# Designing a nanobody against a bacterial HEPN domain-containing protein

The target is a bacterial HEPN domain-containing protein: MQKTIDYWLEEAEEASKVADHLFEKKDFSYSLFFGHLAVEKIIKAIYIKKRNEHAPQIHNLVRLAEQAGIALSAEQKETLIIITAFNLESRYPDEKRSFRIKCTEQYTKVELTKIREVIKWLKSIMQS

The starting nanobody, numbered sequentially along its chain, is: QVQLAESGGGLVQAGGSLRLSCAASGRTLSILYMGWFRQAPGKERDFVAGILVPGGITYYADSVKGRFTITRDNYKNTLYLQMDSLKPEDTAVYYCKGDALYYDEPDIVEVWGQGTLVTVSS

Predicted complex (target, then binder):
């Protein structure tokens, strides 16, 4: 199971790097999508560490965190609800950008900062 | 479960205006996205306008930019579409869509209203 935990942590780091790169390229909605993937992957690593079983395929981050045994404050729950919304890029079947949700630079910067704070918090849970 | 109810459709002359409403009701953890789609007879359902609820970010199809305005009332949990400068090409059944997050569901759930007819006469 430690190899599987390390895999998810490495995948989360890669997603976070992609999110930063996309922000620099002004692909803001894609940046937030990959930011949310980083959060999801760390929660999966915590799930495996605490449950010693495969992480479920759950994109509802509140539900995933609670099943991983993570205690959520009201503020943390609200933040995970917002981050879950960034999954919506995967729900539009159009490969073309005509239907895609576009986020402003200012909004994205604020939300990426929140995502980075969540990632730091989740990593501290992994190390306790 | 969330239920979506559209209203405000009807018959209007070209150049006129209509305001569509979509009331969301029922239990949900959050509504993450709401949007308007339309389907003319014999055509596929096309995107019109949408709003990402966190941040209030709005998007419009090119065919309606400058003529249609999407807004949402957080307190009433209601989505609006103000349609100005209507053209016969805007004739369609207009559908409200929501992407809802439920506590007991693993994924975001797509919800649709039953639609409201807009007819624009020349």
């Amino acid at each position: 199971m430690q190899k599987t935990i390390d895999y998810w942590l490495e995948e989360a780091e890669e997603a976070s790097k992609v999110a930063d790169h996309l922000f620099e390229k002004k692909d803001f909605s894609y940046s937030l999508f990959f930011g949310h993937l980083a959060v999801e992957k760390i929660i999966k690593a915590i799930y495996i560490k605490k449950r010693n079983e495969h992480a479920p395929q759950i994109h509802n981050l509140v539900r995933l965190a609670e099943q991983a045994g993570i205690a959520l404050s009201a503020e943390q729950k609200e933040t995970l609800i917002i981050i879950t919304a960034f999954n919506l890029e995967s729900r539009y079947p159009d490969e073309k950008r005509s239907f895609r949700i576009k986020c402003t630079e200012q909004y994205t910067k604020v939300e990426l900062t929140k995502i980075r704070e969540v990632i730091k918090w989740l990593k501290s849970i992994m190390q306790s | 479960q969330v239920q979506l109810a559209e209203s405000g459709g009807g018959l209007v002359q070209a150049g006129g205006s209509l305001r569509l409403s979509c009331a969301a009701s029922g239990r949900t953890l959050s509504i993450l996205y709401m949007g308007w789609f339309r389907q003319a007879p014999g055509k596929e359902r096309d995107f019109v306008a949408g709003i990402l609820v966190p941040g209030g970010i709005t998007y419009y199809a090119d065919s309606v930019k400058g003529r249609f305005t999407i807004t949402r009332d957080n307190y009433k949990n209601t989505l609006y579409l103000q349609m100005d400068s209507l053209k016969p090409e805007d004739t369609a059944v207009y559908y409200c869509k929501g992407d809802a997050l439920y506590y007991d569901e693993p994924d975001i759930v797509e919800v649709w209203g039953q639609g409201t007819l807009v007819t624009v006469s020349s």

All structures and changes in binding described here are predictions, not measurements.

## Round 1

What happens to binding with L29I/Y102R? It is predicted to get much weaker, and no reliable pose emerges. In the starting binder, Leu29 in CDR1 rests on target Ile81, while the backbone of Tyr102 in CDR3 hydrogen-bonds to target Asn60. Isoleucine branches closer to the backbone and arginine adds a charge, so either could disturb its loop.

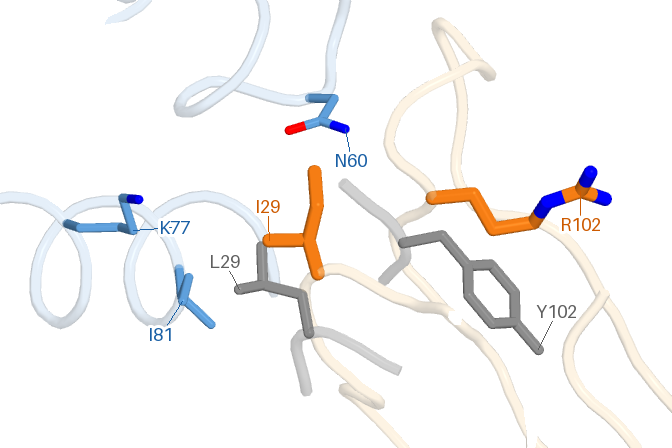
L29I/Y102R near target Asn60, Lys77 and Ile81, with old side chains gray, new ones orange and target residues blue. Throughout, dashed lines are the polar contacts of just the one model drawn; only those that persist from model to model count as bonds in the text.

## Round 2

Is P106L worth making? Probably not: predicted binding falls sharply, with no dependable pose. Binder Pro106 in CDR3 lies against target Ile58 and forms backbone-to-backbone hydrogen bonds with His59 and Asn60 of the same target loop. Leucine is also hydrophobic but lacks the ring, which probably holds the backbone in shape for this pairing.

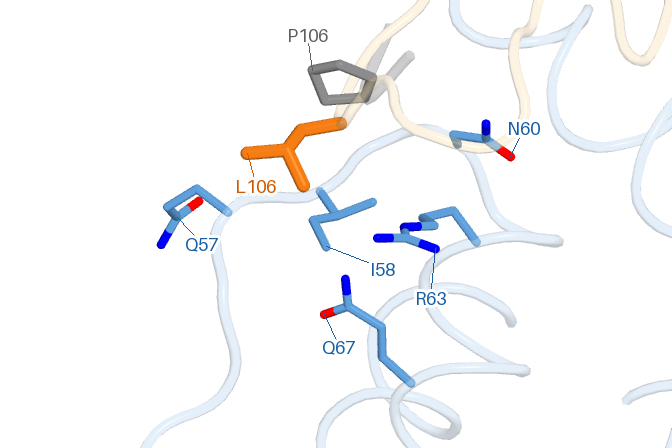
P106L beside target Ile58, Asn60 and Arg63.

## Round 3

Would the nanobody bind better or worse after L32D/P106I? Far worse, the prediction says, and its placement becomes uncertain. Binder Leu32 in CDR1 covers Thr84 and Ala85 on a target helix, where burying an aspartate would be costly. However, the loss of binder Pro106 could explain the result by itself.

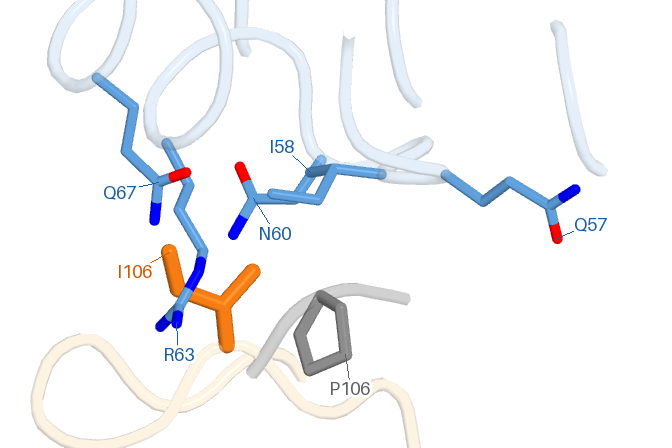
P106I laid onto the earlier design's pose, near target Ile58, Asn60 and Arg63.

## Round 4

What does Y59I/L101M do to binding? It is expected to weaken greatly, with no convincing complex. Binder Tyr59 in CDR2 contacts target Ile101 and Lys102 and hydrogen-bonds to the target backbone at Lys102 and Cys103. Binder Leu101 in CDR3 sits against target Asn60, Ile81 and Thr84. Isoleucine lacks tyrosine's ring and hydroxyl, and methionine is more flexible than leucine; either might loosen the fit.

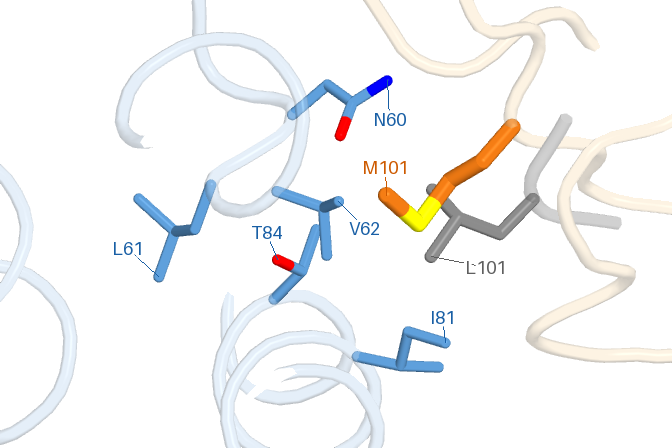
L101M among target Asn60, Ile81 and Thr84.

## Round 5

Is there a case for I57E/D99N? Probably not, since computed binding drops steeply and the pose is unreliable. Binder Ile57 in CDR2 leans on target Cys103 and Tyr107, and binder Asp99 in CDR3 touches target Leu88. The pair adds a charge at a nonpolar contact and removes one elsewhere, and the effects cannot be separated.

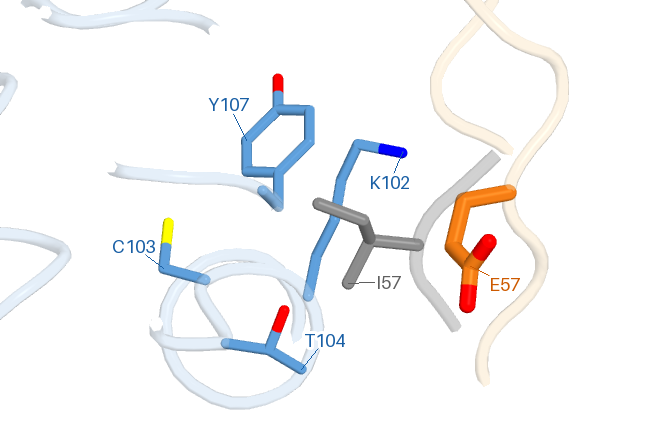
I57E near target Lys102, Cys103 and Tyr107.

## Round 6

Would the nanobody hold the target more or less tightly after I108N? Much less tightly in the prediction, which finds no settled pose. Binder Ile108 in CDR3 nestles against target Thr84, Leu88 and Arg91, and its backbone hydrogen-bonds to that arginine. Asparagine is similar in size but polar, which suggests that this spot needs a hydrophobic side chain.

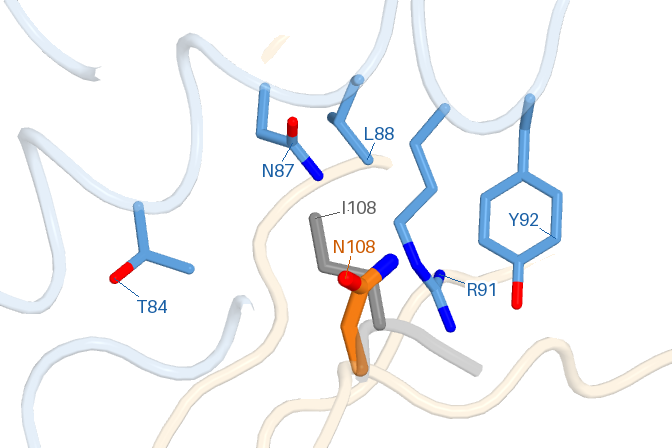
I108N among target Thr84, Leu88 and Arg91.

## Round 7

What happens if we go with L32M/E105W? Predicted binding is far weaker, without a trustworthy pose. Methionine keeps binder position 32 nonpolar but changes the shape offered to target Thr84 and Ala85. Binder Glu105 in CDR3 bonds to target Asn60 through its backbone, which tryptophan could also do, so the contacts leave the result unexplained.

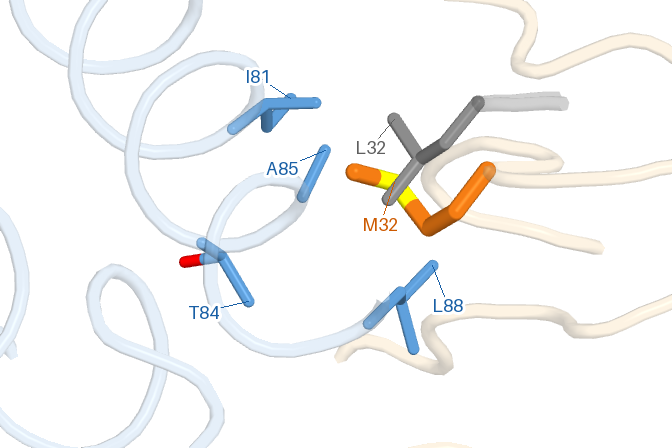
L32M near target Thr84, Ala85 and Leu88.

## Round 8

Would L32R/Y59G pay off? Probably not: a large loss of binding is predicted, with no clear placement. Arginine brings a long, charged side chain to target Thr84 and Ala85, while glycine removes the ring that lay on target Ile101 and Lys102. Either could be responsible.

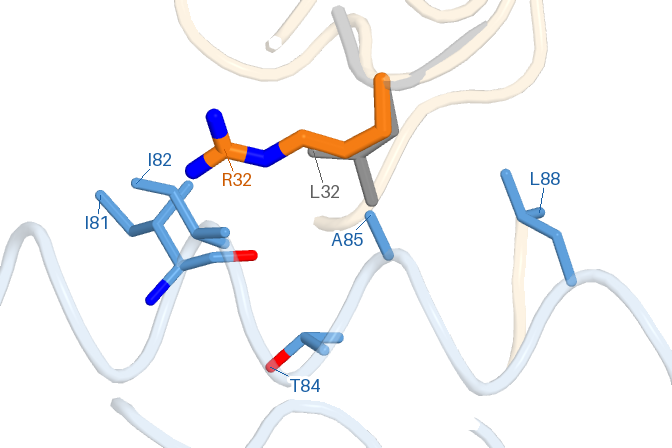
L32R laid onto the earlier design's pose, near target Ile81, Thr84 and Ala85.

## Round 9

Would the nanobody bind better or worse after L52F/A100V? Far better, according to the prediction, and this becomes the running best. Binder Leu52 in CDR2 reached only target Ile101; phenylalanine keeps that contact and extends to target Ala85, Phe86 and Leu88. Meanwhile, target Phe99 trades binder Phe37 for binder Tyr59.

Binder position 100 in CDR3 has no lasting target contact as alanine or valine. The ring filling a hydrophobic patch is therefore the likelier explanation, though the edits are not tested apart.

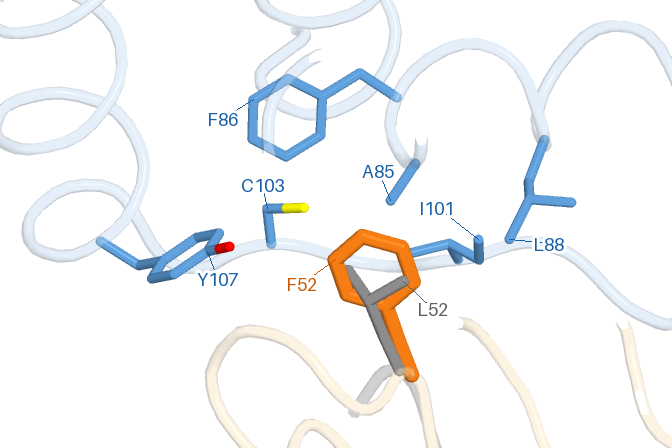
L52F among target Ala85, Phe86, Leu88 and Ile101.

## Round 10

How does binding respond to L32N/Y102V? It is predicted to fall far below the running best, and the pose becomes doubtful. Asparagine puts a polar group where binder Leu32 touches target Ala85. Valine's branching might strain the backbone through which binder Tyr102 bonds to target Asn60. Neither edit can be singled out.

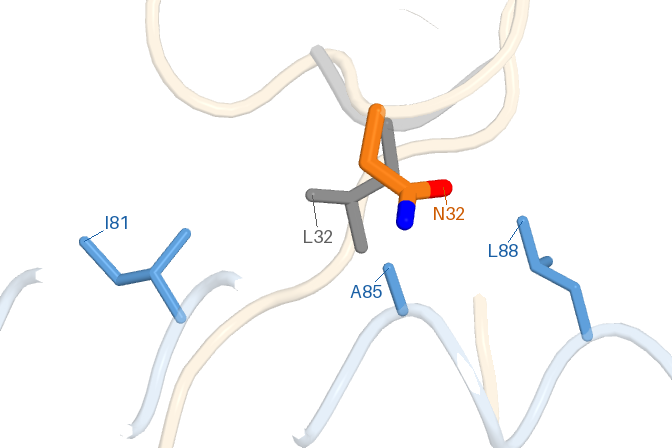
L32N laid onto the earlier design's pose, near target Ile81, Ala85 and Leu88.

## Round 11

Is G56S/Y103E worth trying? Probably, yes. A gain in binding is predicted, and both edits join the running best. Binder Tyr103 in CDR3, initially in contact with target Glu66, by now only grazes target Asn60 and Arg63. Glutamate forms a salt bridge with target Lys77, which plausibly outweighs repulsion from nearby Glu66.

Binder position 56 in CDR2 has no persistent target contact before or after, but an indirect contribution is possible. Binder Tyr59 also gains a hydrogen bond to the backbone of target Ile101.

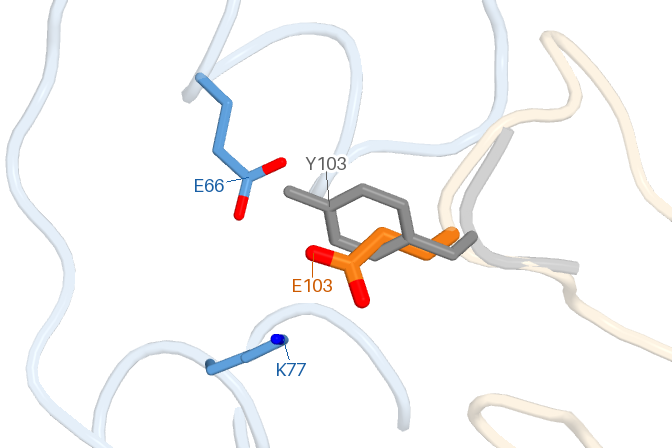
Y103E near target Glu66 and Lys77.

## Round 12

Does the nanobody bind better or worse with D107F/I108D? Much worse, as modelled, and no credible pose is found. Binder Asp107 in CDR3 touches target His59 and hydrogen-bonds to its backbone, a bond that phenylalanine's side chain cannot make. Aspartate at binder position 108 faces target Thr84 and Leu88, where asparagine alone already fared poorly.

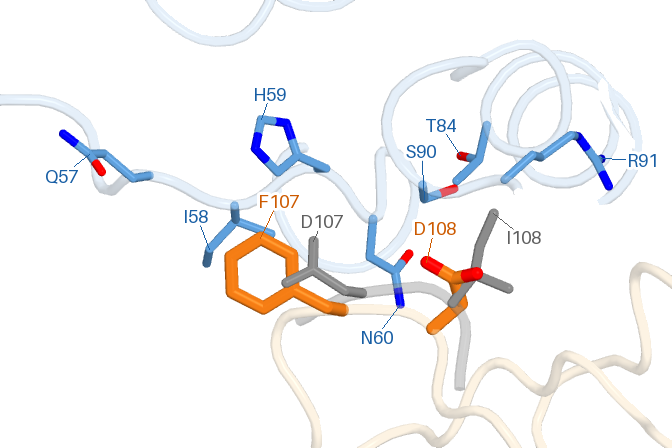
D107F/I108D near target His59, Thr84 and Arg91.

## Round 13

What follows from Y59R/L101S? Binding is expected to weaken severely, with an uncertain pose. Binder Tyr59 now runs along target Phe99 to Lys102, hydrogen-bonding to the backbone there, and arginine would bring positive charge near target Arg100 and Lys102. Serine removes most of binder Leu101's cover over target Ile81 and Thr84. Both edits may give up a close fit.

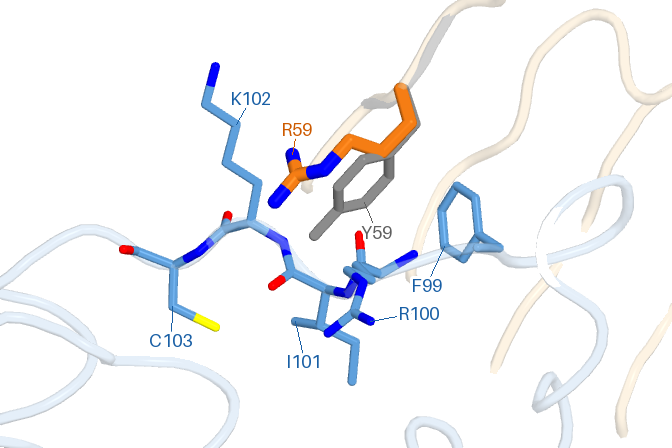
Y59R laid onto the earlier design's pose, beside target Phe99, Arg100, Ile101 and Lys102.

## Round 14

Is L29I/P106Y a good bet? Probably not; predicted binding declines sharply, and the complex cannot be placed with confidence. Binder Leu29 now touches target Val62 as well as Ile81, and isoleucine may fit differently. Yet replacing binder Pro106 could again suffice, as tyrosine also lacks its backbone constraint.

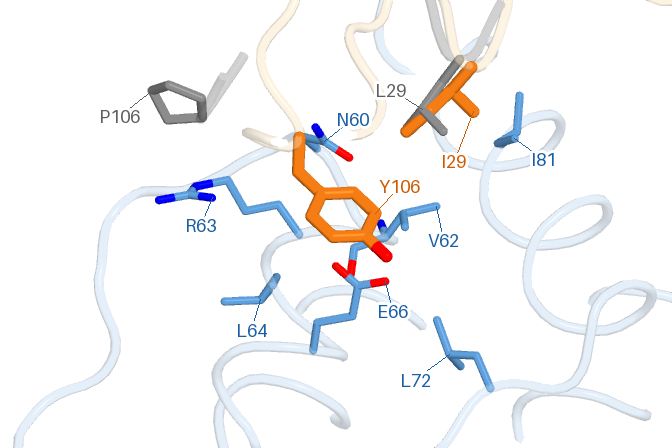
P106Y/L29I laid onto the earlier design's pose, near target Asn60, Val62, Arg63 and Ile81.

## Round 15

After Y33S, would the nanobody bind more strongly or more weakly? More strongly, in the prediction, and this design becomes the running best. Binder Tyr33 in CDR1 lay against target Phe99, whereas serine only brushes target Leu88. In the binder's framework, Phe37 now meets target Tyr92, and Phe47 meets target Asp94 and Glu95.

Binder Phe52 loses target Ile101, binder Ile57 loses target Cys103, and binder Tyr59 loses its bond to the backbone of target Arg100. Removing the bulky ring seems to let the surfaces settle into a more favorable arrangement.

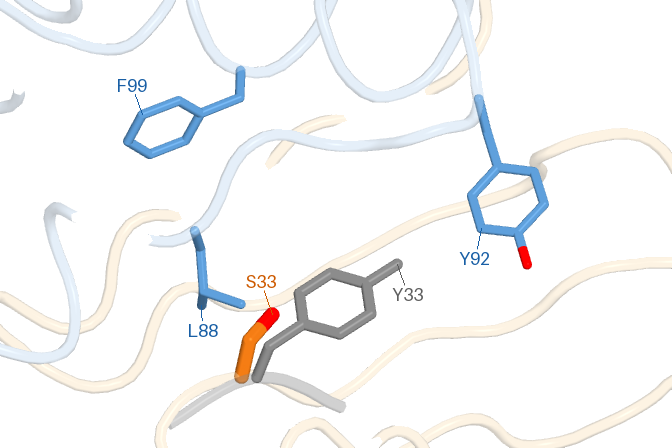
Y33S near target Leu88, Tyr92 and Phe99.

## Round 16

What happens to binding with F52S? It is predicted to get much weaker, so the running best stands. Binder Phe52 contacts target Ala85, Phe86, Leu88 and Phe99, while serine scarcely reaches target Lys102. Binder Pro54 loses its contact with target Ala85 and its backbone bond to Tyr107, and binder Tyr59 loses a hydrogen bond to target Glu95.

Binder Lys97 gains contact with target Tyr92, and binder Asp99 gains a salt bridge with target Arg91, but these apparently cannot compensate. This single edit supports the ring's role as a hydrophobic anchor.

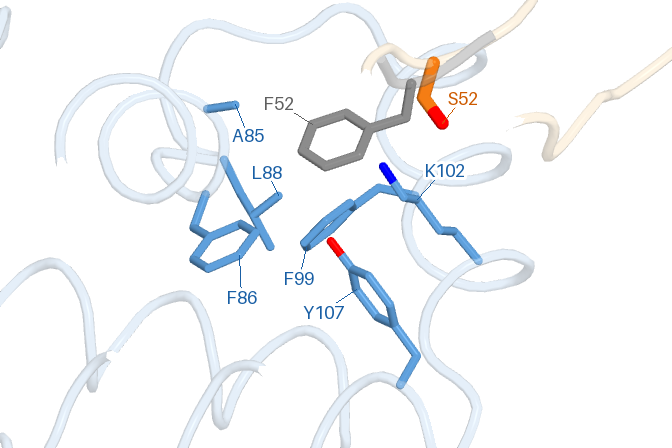
F52S among target Ala85, Phe86, Leu88, Phe99 and Lys102.

## The resulting design

The best design overall carries Y33S/L52F/G56S/A100V/Y103E. It is predicted to bind far better than the start, with a confidently modelled interface.

Its sequence is: QVQLAESGGGLVQAGGSLRLSCAASGRTLSILSMGWFRQAPGKERDFVAGIFVPGSITYYADSVKGRFTITRDNYKNTLYLQMDSLKPEDTAVYYCKGDVLYEDEPDIVEVWGQGTLVTVSS

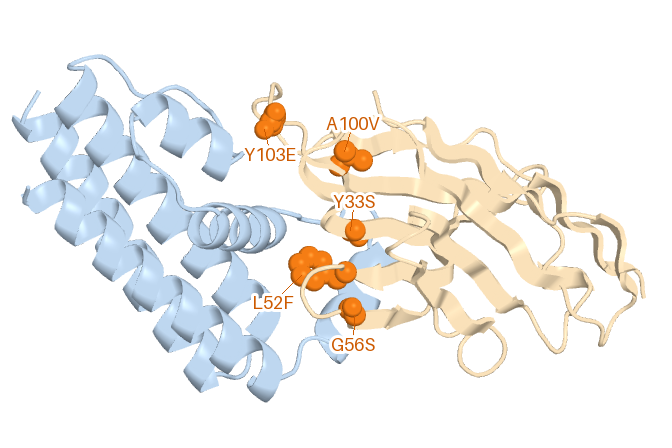
The whole final complex, with the target pale blue, the binder pale orange and side chains that differ from the start as orange spheres.

## What this target wants

The predictions favor an aromatic ring at binder position 52, over target Ala85, Phe86, Leu88 and Phe99, together with a small residue at binder position 33. In CDR3, they favor Pro106 for backbone pairing with target His59 and Asn60, and hydrophobic Ile108 against target Thr84 and Leu88.

Complementary charges line this core. Binder Glu103 pairs with target Lys77, although its benefit is seen only alongside G56S. Binder Lys97 and Glu110, neither of them edited, pair with target Glu95 and Arg91 respectively.

Binder Leu29, Leu32 and Leu101 cover the target helix around Ile81 to Ala85, while binder Ile57 and Tyr59 lie against target Phe99 and Lys102. Keeping them is prudent, but the evidence is weaker because each is changed only in a pair.

The clearest things to avoid, on these predictions, are replacing binder Pro106, making position 108 polar, and shrinking position 52 to serine.